# A nanobody against an HMA domain-containing protein

The nanobody covers a patch of helices and adjoining loops on an HMA domain-containing protein from Mycoplasmatota. This surface mixes aromatic and aliphatic side chains with charged lysines and glutamates.

Target sequence: MTTTRRFSVPIKCASCNVTFEKLFSKYEDLQWFANVSEKILKIVADEEKYSDEFIEELLKSVGYVAERID

Starting nanobody: QVKLEESGGGSVQAGGSLRLSCAASGHLGENIVMGWFRQVPGKEREGVARILVAVDLPWYADSVRDRFTISQDNAKNTVYLQMNSLKLEDTAIYYCTLIQFDPTPRSRRLEVWGQGTQVTVSS

Folding the sequences together gives this model.
Amino acid sequence: MTTTRRFSVPIKCASCNVTFEKLFSKYEDLQWFANVSEKILKIVADEEKYSDEFIEELLKSVGYVAERID
Amino acid sequence: QVKLEESGGGSVQAGGSLRLSCAASGHLGENIVMGWFRQVPGKEREGVARILVAVDLPWYADSVRDRFTISQDNAKNTVYLQMNSLKLEDTAIYYCTLIQFDPTPRSRRLEVWGQGTQVTVSS
């Protein structure tokens, strides 16, 4: 079942969208949206397929320590 | 099972360079992060550099950014850490790491550590 999740991510710069595109583009059933000013990454995906742990580990691999806020 | 073979450590004078290598063998999944942690005796291990293999995306600790470069040879499942402009504080045991995680099934995460490679920087 597809859900919307919000993660607090220490987004520092405009190039973060390029990084997120590289991280998530191969997952065709996952949509993402980054709010740089609020430092929030929104993920729209099946939570059973793309767990919180998976998203957090993927972000951690490129230096973002993310925390789910909803 | 996954195995890591480390090489490339040693001693060098400050300002010098060293290159570490780490080759992975065994059943490798799709989402692999390879890289290095280091540990000075009596202190906690700290991340140095790592790369998300599938998309060739590196990460560096602030203390090594601009001096160290991580790269990979996908044909050999091998990552390299080029360490330039070495400082005395870079002296540590460097551990190659491989983290493999899978979007499904949930909770499958593999973490493998090498035996460690001594890097010694002298003045």
């Amino acid at each position: 079942m597809t859900t919307t999740r919000r993660f607090s991510v220490p987004i520092k710069c405009a190039s973060c969208n390029v990084t997120f595109e590289k991280l998530f583009s191969k997952y065709e059933d996952l949509q993402w949206f980054a709010n740089v000013s609020e430092k929030i990454l929104k993920i729209v995906a099946d939570e059973e397929k793309y767990s919180d742990e998976f998203i957090e580990e993927l972000l951690k691999s490129v230096g973002y320590v993310a925390e789910r806020i909803d | 099972q996954v195995k890591l073979e480390e090489s490339g450590g040693g001693s060098v004078q400050a300002g010098g360079s060293l290159r570490l290598s780490c080759a992975a063998s065994g059943h490798l999944g799709e989402n692999i992060v390879m890289g290095w942690f280091r540990q000075v005796p009596g202190k906690e291990r700290e991340g140095v550099a790592r790369i998300l293999v599938a998309v060739d995306l590196p990460w560096y600790a602030d203390s090594v950014r601009d001096r160290f470069t991580i790269s990979q040879d996908n044909a050999k499942n091998t990552v390299y850490l080029q360490m330039n402009s070495l400082k005395l504080e870079d002296t540590a045991i460097y551990y190659c790491t491989l983290i493999q995680f899978d979007p499904t099934p949930r909770s499958r995460r593999l973490e493998v550590w090498g035996q460690g490679t001594q890097v010694t920087v002298s003045s």

All structures and binding effects here come from computation, not measurement. Residues are numbered sequentially along each chain, without an antibody numbering scheme. Every mutation is in the nanobody's binding loops, CDR1 to CDR3, and is compared with the current lead, initially the starting design.

## P103→I

Q: In CDR3, P103 packs against the target's Y50 and F54. What does isoleucine do here?

A: Predicted affinity is about the same. Isoleucine meets the same aromatic rings, so one nonpolar side chain seems able to replace the other. The starting design remains the current lead.

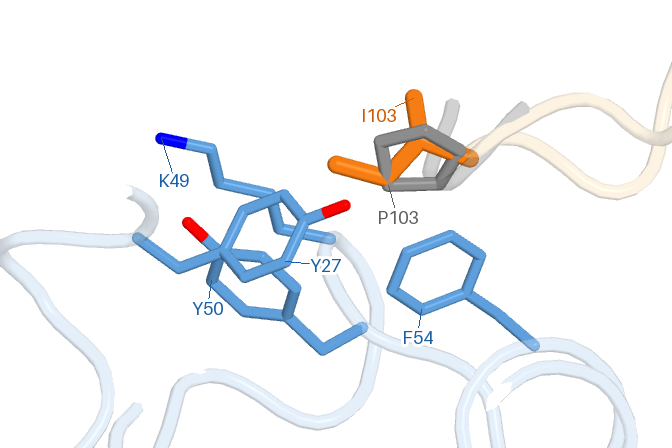
P103→I beside target Y27, K49, Y50 and F54, with the old side chain gray, the new one orange and target residues blue. These views use one predicted model apiece and draw its polar contacts as dashes; the text counts only contacts that most of the models share.

## V55→I

Q: V55 in CDR2 grazes the target's K22. What happens with the slightly larger isoleucine?

A: Computed binding goes down, and the mutation is dropped. The model cannot place this design confidently, and valine's faint contact does not explain the loss.

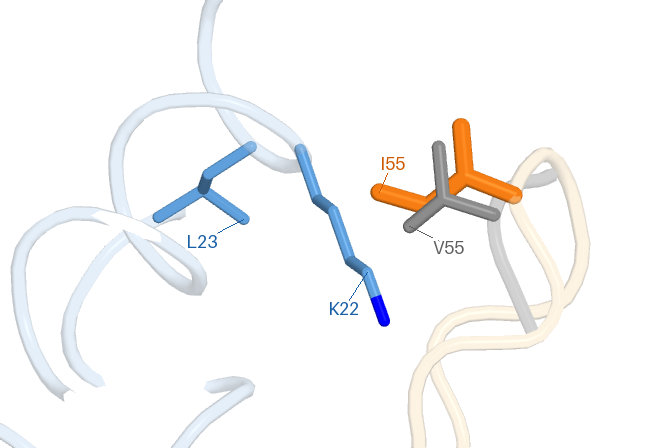
V55→I near target K22 and L23.

## L52→D

Q: L52, also in CDR2, lightly touches the target's L23, L58 and S61. How does aspartate fare?

A: Predicted affinity decreases, so leucine stays. No reliable complex emerges. A charge beside the target's leucines would probably give up water without finding a partner.

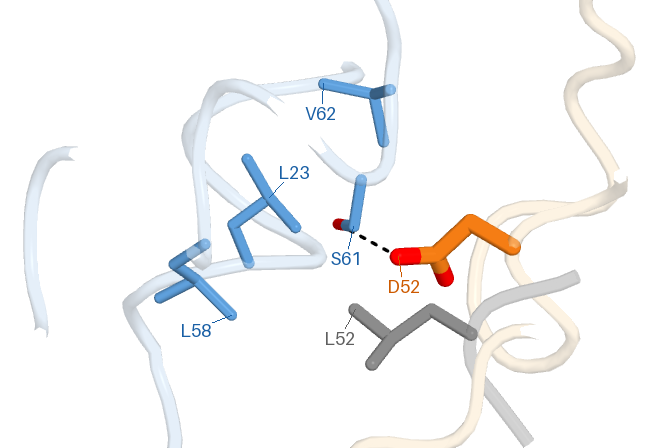
L52→D with target L23, L58, S61 and V62.

## R109→F

Q: R109 in CDR3 forms a salt bridge with the target's E57. What if it becomes phenylalanine?

A: This design has lower predicted affinity and is set aside. Its binding geometry is uncertain, but phenylalanine cannot pair with a negative charge, which is the likely cost.

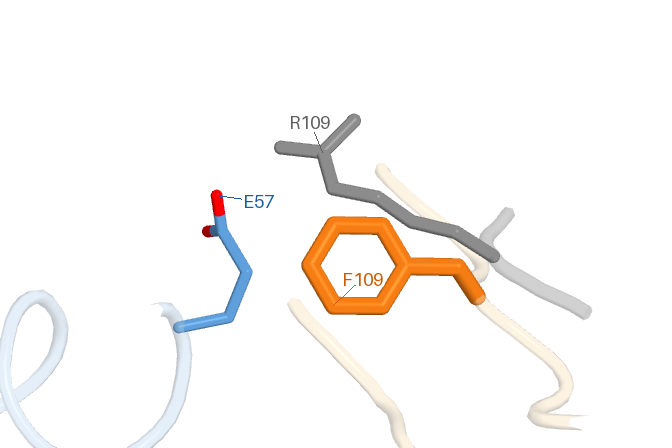
R109→F beside target E57.

## E30→Y

Q: E30 in CDR1 just reaches the target's K26. What is the effect of tyrosine?

A: Computed binding goes down, and glutamate is retained. The variant has no dependable placement. Even a loose attraction between glutamate and lysine may have been useful.

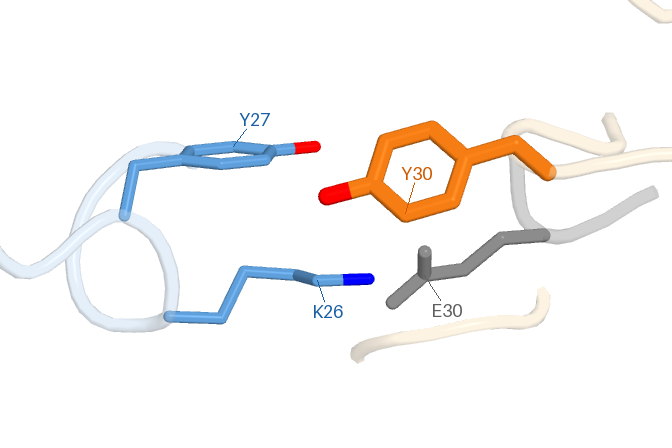
E30→Y near target K26 and Y27.

## I99→Y

Q: I99 in CDR3 makes only glancing contact with the target's E57. What does tyrosine change?

A: Predicted affinity is lower, so the current lead stands. With no trustworthy model of the complex, the cause is unclear, though isoleucine may help support its own loop.

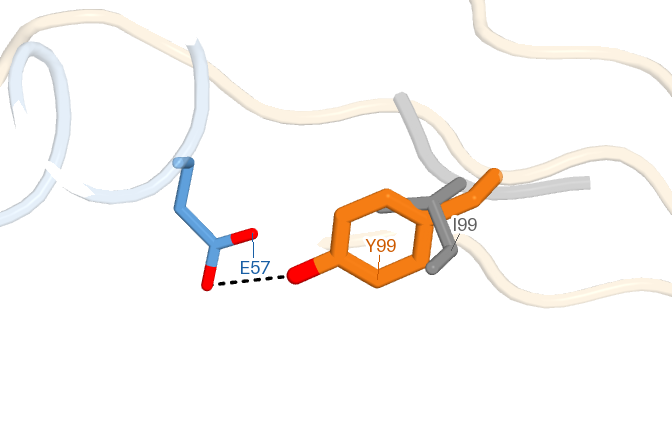
I99→Y near target E57.

## T104→R

Q: T104 in CDR3 rests against the target's K49. What follows from an arginine here?

A: Predicted affinity increases sharply, and this design becomes the current lead. The arginine itself only brushes the target's E48, K49 and S51. Its neighbors make the new contacts: the backbone of P103 now hydrogen-bonds with target S51, and P105 packs against that serine. The gain probably comes from the whole loop settling more closely onto the target.

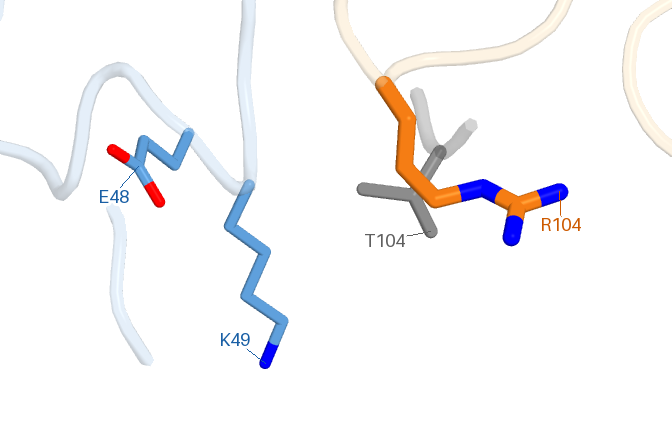
T104→R with target E48 and K49.

## D102→L

Q: In the current lead, D102 of CDR3 hardly touches the target's F54. How does leucine compare?

A: Computed binding goes down steeply, and aspartate stays. The model finds no convincing bound arrangement. So slight a contact cannot account for this, but aspartate often stabilizes turns and may do so here.

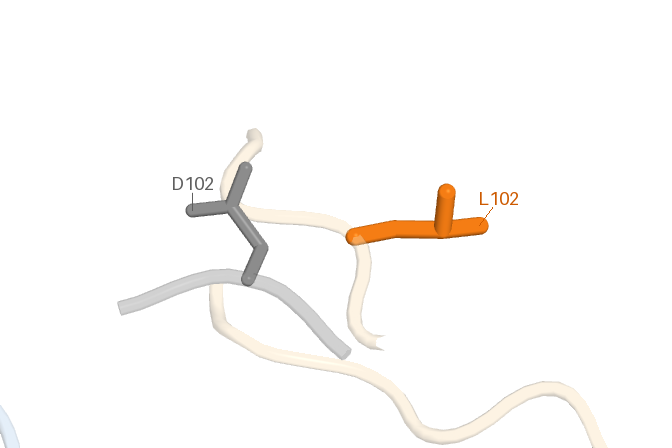
D102→L, with the variant laid onto the earlier design's pose and no target residue close enough to draw.

## P105→H

Q: P105 in CDR3 sits against the target's E48 and S51. What happens with histidine?

A: Predicted affinity is much lower, and the mutation is discarded. The complex cannot be modelled with confidence. Proline restricts the backbone, so replacing it may loosen this stretch of loop.

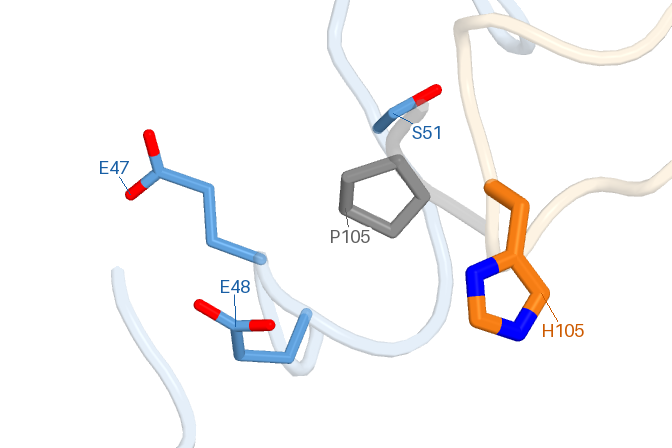
P105→H near target E47, E48 and S51.

## P105→D

Q: What if the same proline, packed against target E48 and S51, becomes aspartate?

A: A large decrease in predicted affinity keeps proline in place. Aspartate holds no lasting contact with the target. Meanwhile the nanobody's R104 packs against target K49, and its R109 is no longer near the like-charged target K60. These shifts suggest a rearranged loop, consistent with both substitutions losing proline's shape and rigidity.

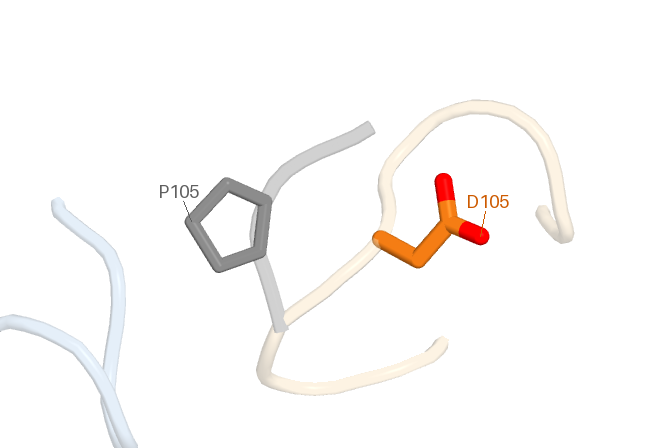
P105→D, with the old binder laid onto the new pose and no target residue close enough to draw.

## P103→E

Q: P103 now packs against the target's F54 and hydrogen-bonds through its backbone with target S51. What does glutamate do?

A: Computed binding goes down a long way, so the current lead is unchanged. Glutamate keeps the backbone bonding and lies against target Y50 and F54, while the nanobody's P105 loses contact with target E48. Since isoleucine was tolerated in the starting design, the problem is plausibly a polar, charged group on an aromatic surface.

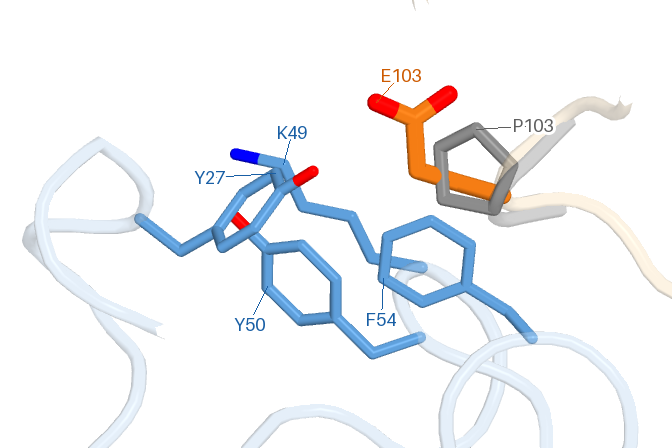
P103→E with target Y27, K49, Y50 and F54.

## R109→S

Q: R109 pairs with the target's E57 but also lies near the target's positively charged K60. What comes of serine?

A: Predicted affinity decreases greatly, and arginine is kept. Serine makes no persistent contact. Together with the phenylalanine result, this suggests the salt bridge is worth more than any repulsion from the lysine.

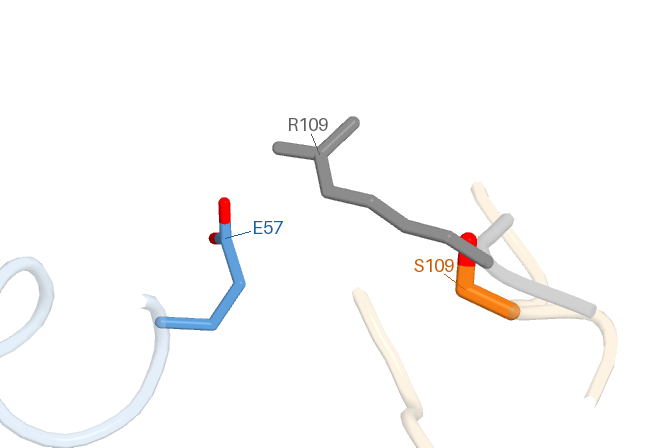
R109→S beside target E57.

## N31→H

Q: N31 in CDR1 hydrogen-bonds to the target's Y27. How does histidine perform?

A: Computed binding goes up, making T104→R/N31→H the current lead. Histidine preserves the hydrogen bond and also packs against target F54. Its polar ring seems to suit a spot that offers both a bonding partner and an aromatic face.

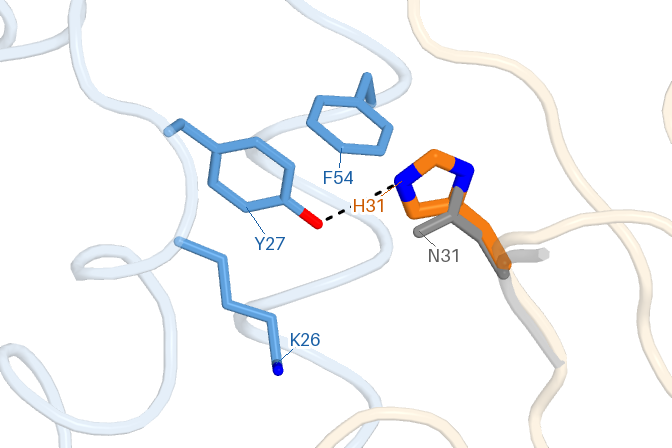
N31→H with target K26, Y27 and F54.

## I99→N

Q: I99 still only skims the target's E57. What is the result with asparagine?

A: Predicted affinity is far lower, so isoleucine remains. Asparagine has no stable target contact, while the nanobody's R109 now packs against target E57 and leaves the vicinity of target K60. Those changes do not explain the loss. As tyrosine also scores lower, isoleucine's branched, nonpolar shape may help position CDR3.

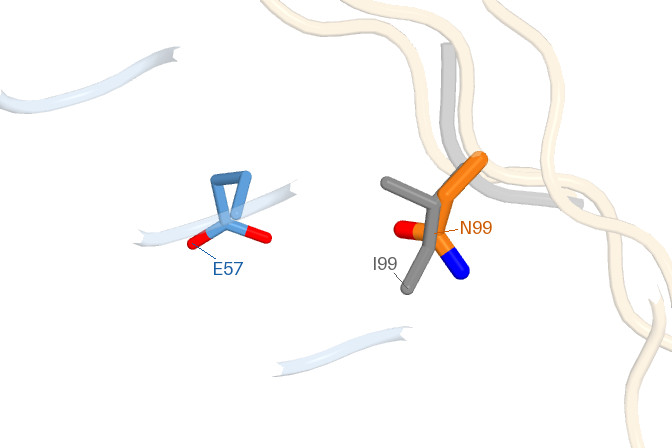
I99→N near target E57.

## P103→Q

Q: With P103 against target F54 and its backbone bonded to target S51, what does glutamine do in its place?

A: Predicted affinity decreases steeply, and the design is passed over. Its placement on the target is unreliable. Glutamine is uncharged, so the pattern across isoleucine, glutamate and glutamine points to polarity rather than charge alone, although the surrounding designs differ.

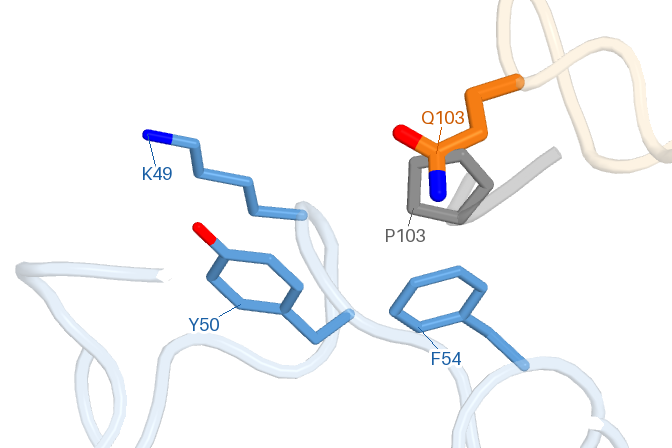
P103→Q laid onto the earlier design's pose, with target K49, Y50 and F54.

## H31→L

Q: H31 hydrogen-bonds to the target's Y27 and packs against target F54. What happens with leucine?

A: Computed binding goes down sharply, and histidine stays. No well-defined complex is predicted. Leucine's side chain cannot make the hydrogen bond that asparagine and histidine share, so that bond probably matters.

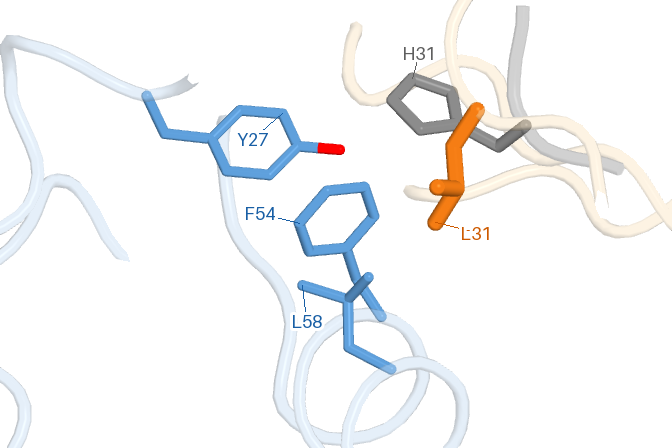
H31→L with target Y27, F54 and L58.

## V33→S

Q: V33 in CDR1 packs against the target's S61. How does serine do here?

A: The design has much lower predicted affinity, and valine is retained. The new serine scarcely reaches target S61. Being smaller and more polar, it probably leaves a gap that valine filled.

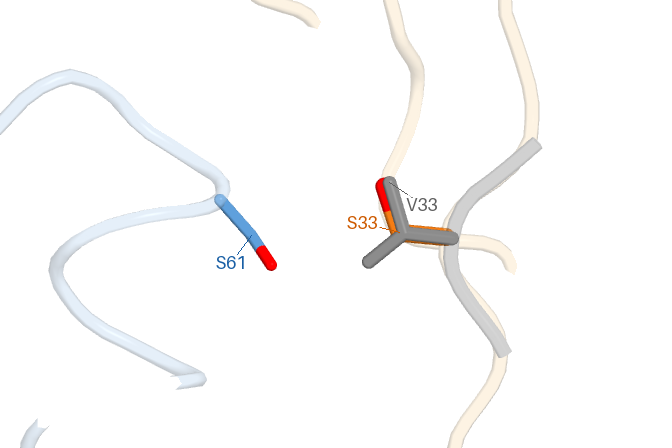
V33→S beside target S61.

## A54→L

Q: The nanobody's A54, in CDR2, makes faint contact with the target's K26. What does leucine change?

A: Predicted affinity is higher, and this design becomes the current lead. Leucine packs against K26, and the nanobody's D56 gains a backbone hydrogen bond with target K22. Lysine has a long hydrocarbon stem, which leucine can plausibly reach better than alanine, helping CDR2 settle.

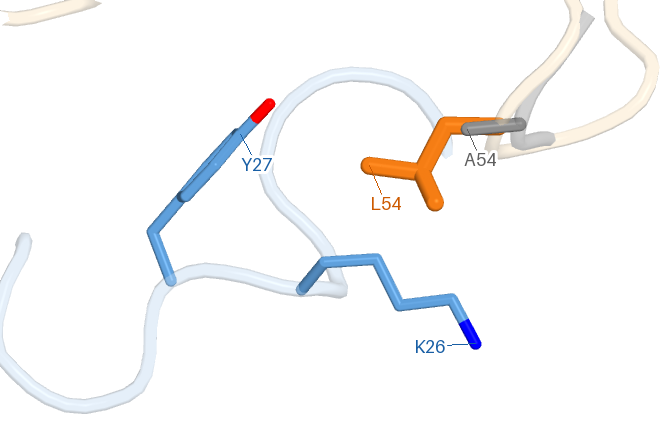
A54→L with target K26 and Y27.

## T104→R/N31→H/A54→L

The best design overall carries T104→R/N31→H/A54→L. Its predicted affinity is far higher than that of the starting nanobody, and its interface is modelled with confidence.

Final nanobody: QVKLEESGGGSVQAGGSLRLSCAASGHLGEHIVMGWFRQVPGKEREGVARILVLVDLPWYADSVRDRFTISQDNAKNTVYLQMNSLKLEDTAIYYCTLIQFDPRPRSRRLEVWGQGTQVTVSS

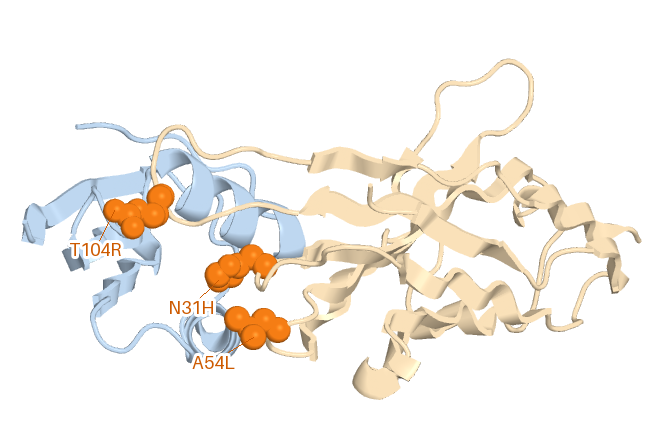
The whole final complex, with the target pale blue, the binder pale orange and side chains that differ from the start as orange spheres.

## What this target wants from a binder

The predictions favor nonpolar cover for the target's hydrophobic surface. The nanobody's F101 lies against target F54, E57 and L58, its L57 against K22, L23 and V62, and its W59 against V62 and G63. The nanobody's R50 hydrogen-bonds to the backbone of target K60 and S61. These nanobody positions were not mutated, so their importance is inferred from contacts alone.

Among the tested positions, the predictions favor a nonpolar residue at 103 against target Y50 and F54, valine at 33 against target S61, and leucines at 52 and 54 against target L58 and K26, respectively. Position 31 does best with histidine, which both hydrogen-bonds to target Y27 and packs against the aromatic rings. Position 109 favors arginine for the salt bridge with target E57. Arginine at 104 and proline at 105 appear to seat CDR3 along target S51.

The predictions disfavor polar replacements at 33, 52 and 103, and the loss of either the hydrogen bond at 31 or the positive charge at 109. They also caution against treating light contact as freedom to mutate, since every tested replacement of the nanobody's E30, V55, I99 and D102 lowers predicted affinity.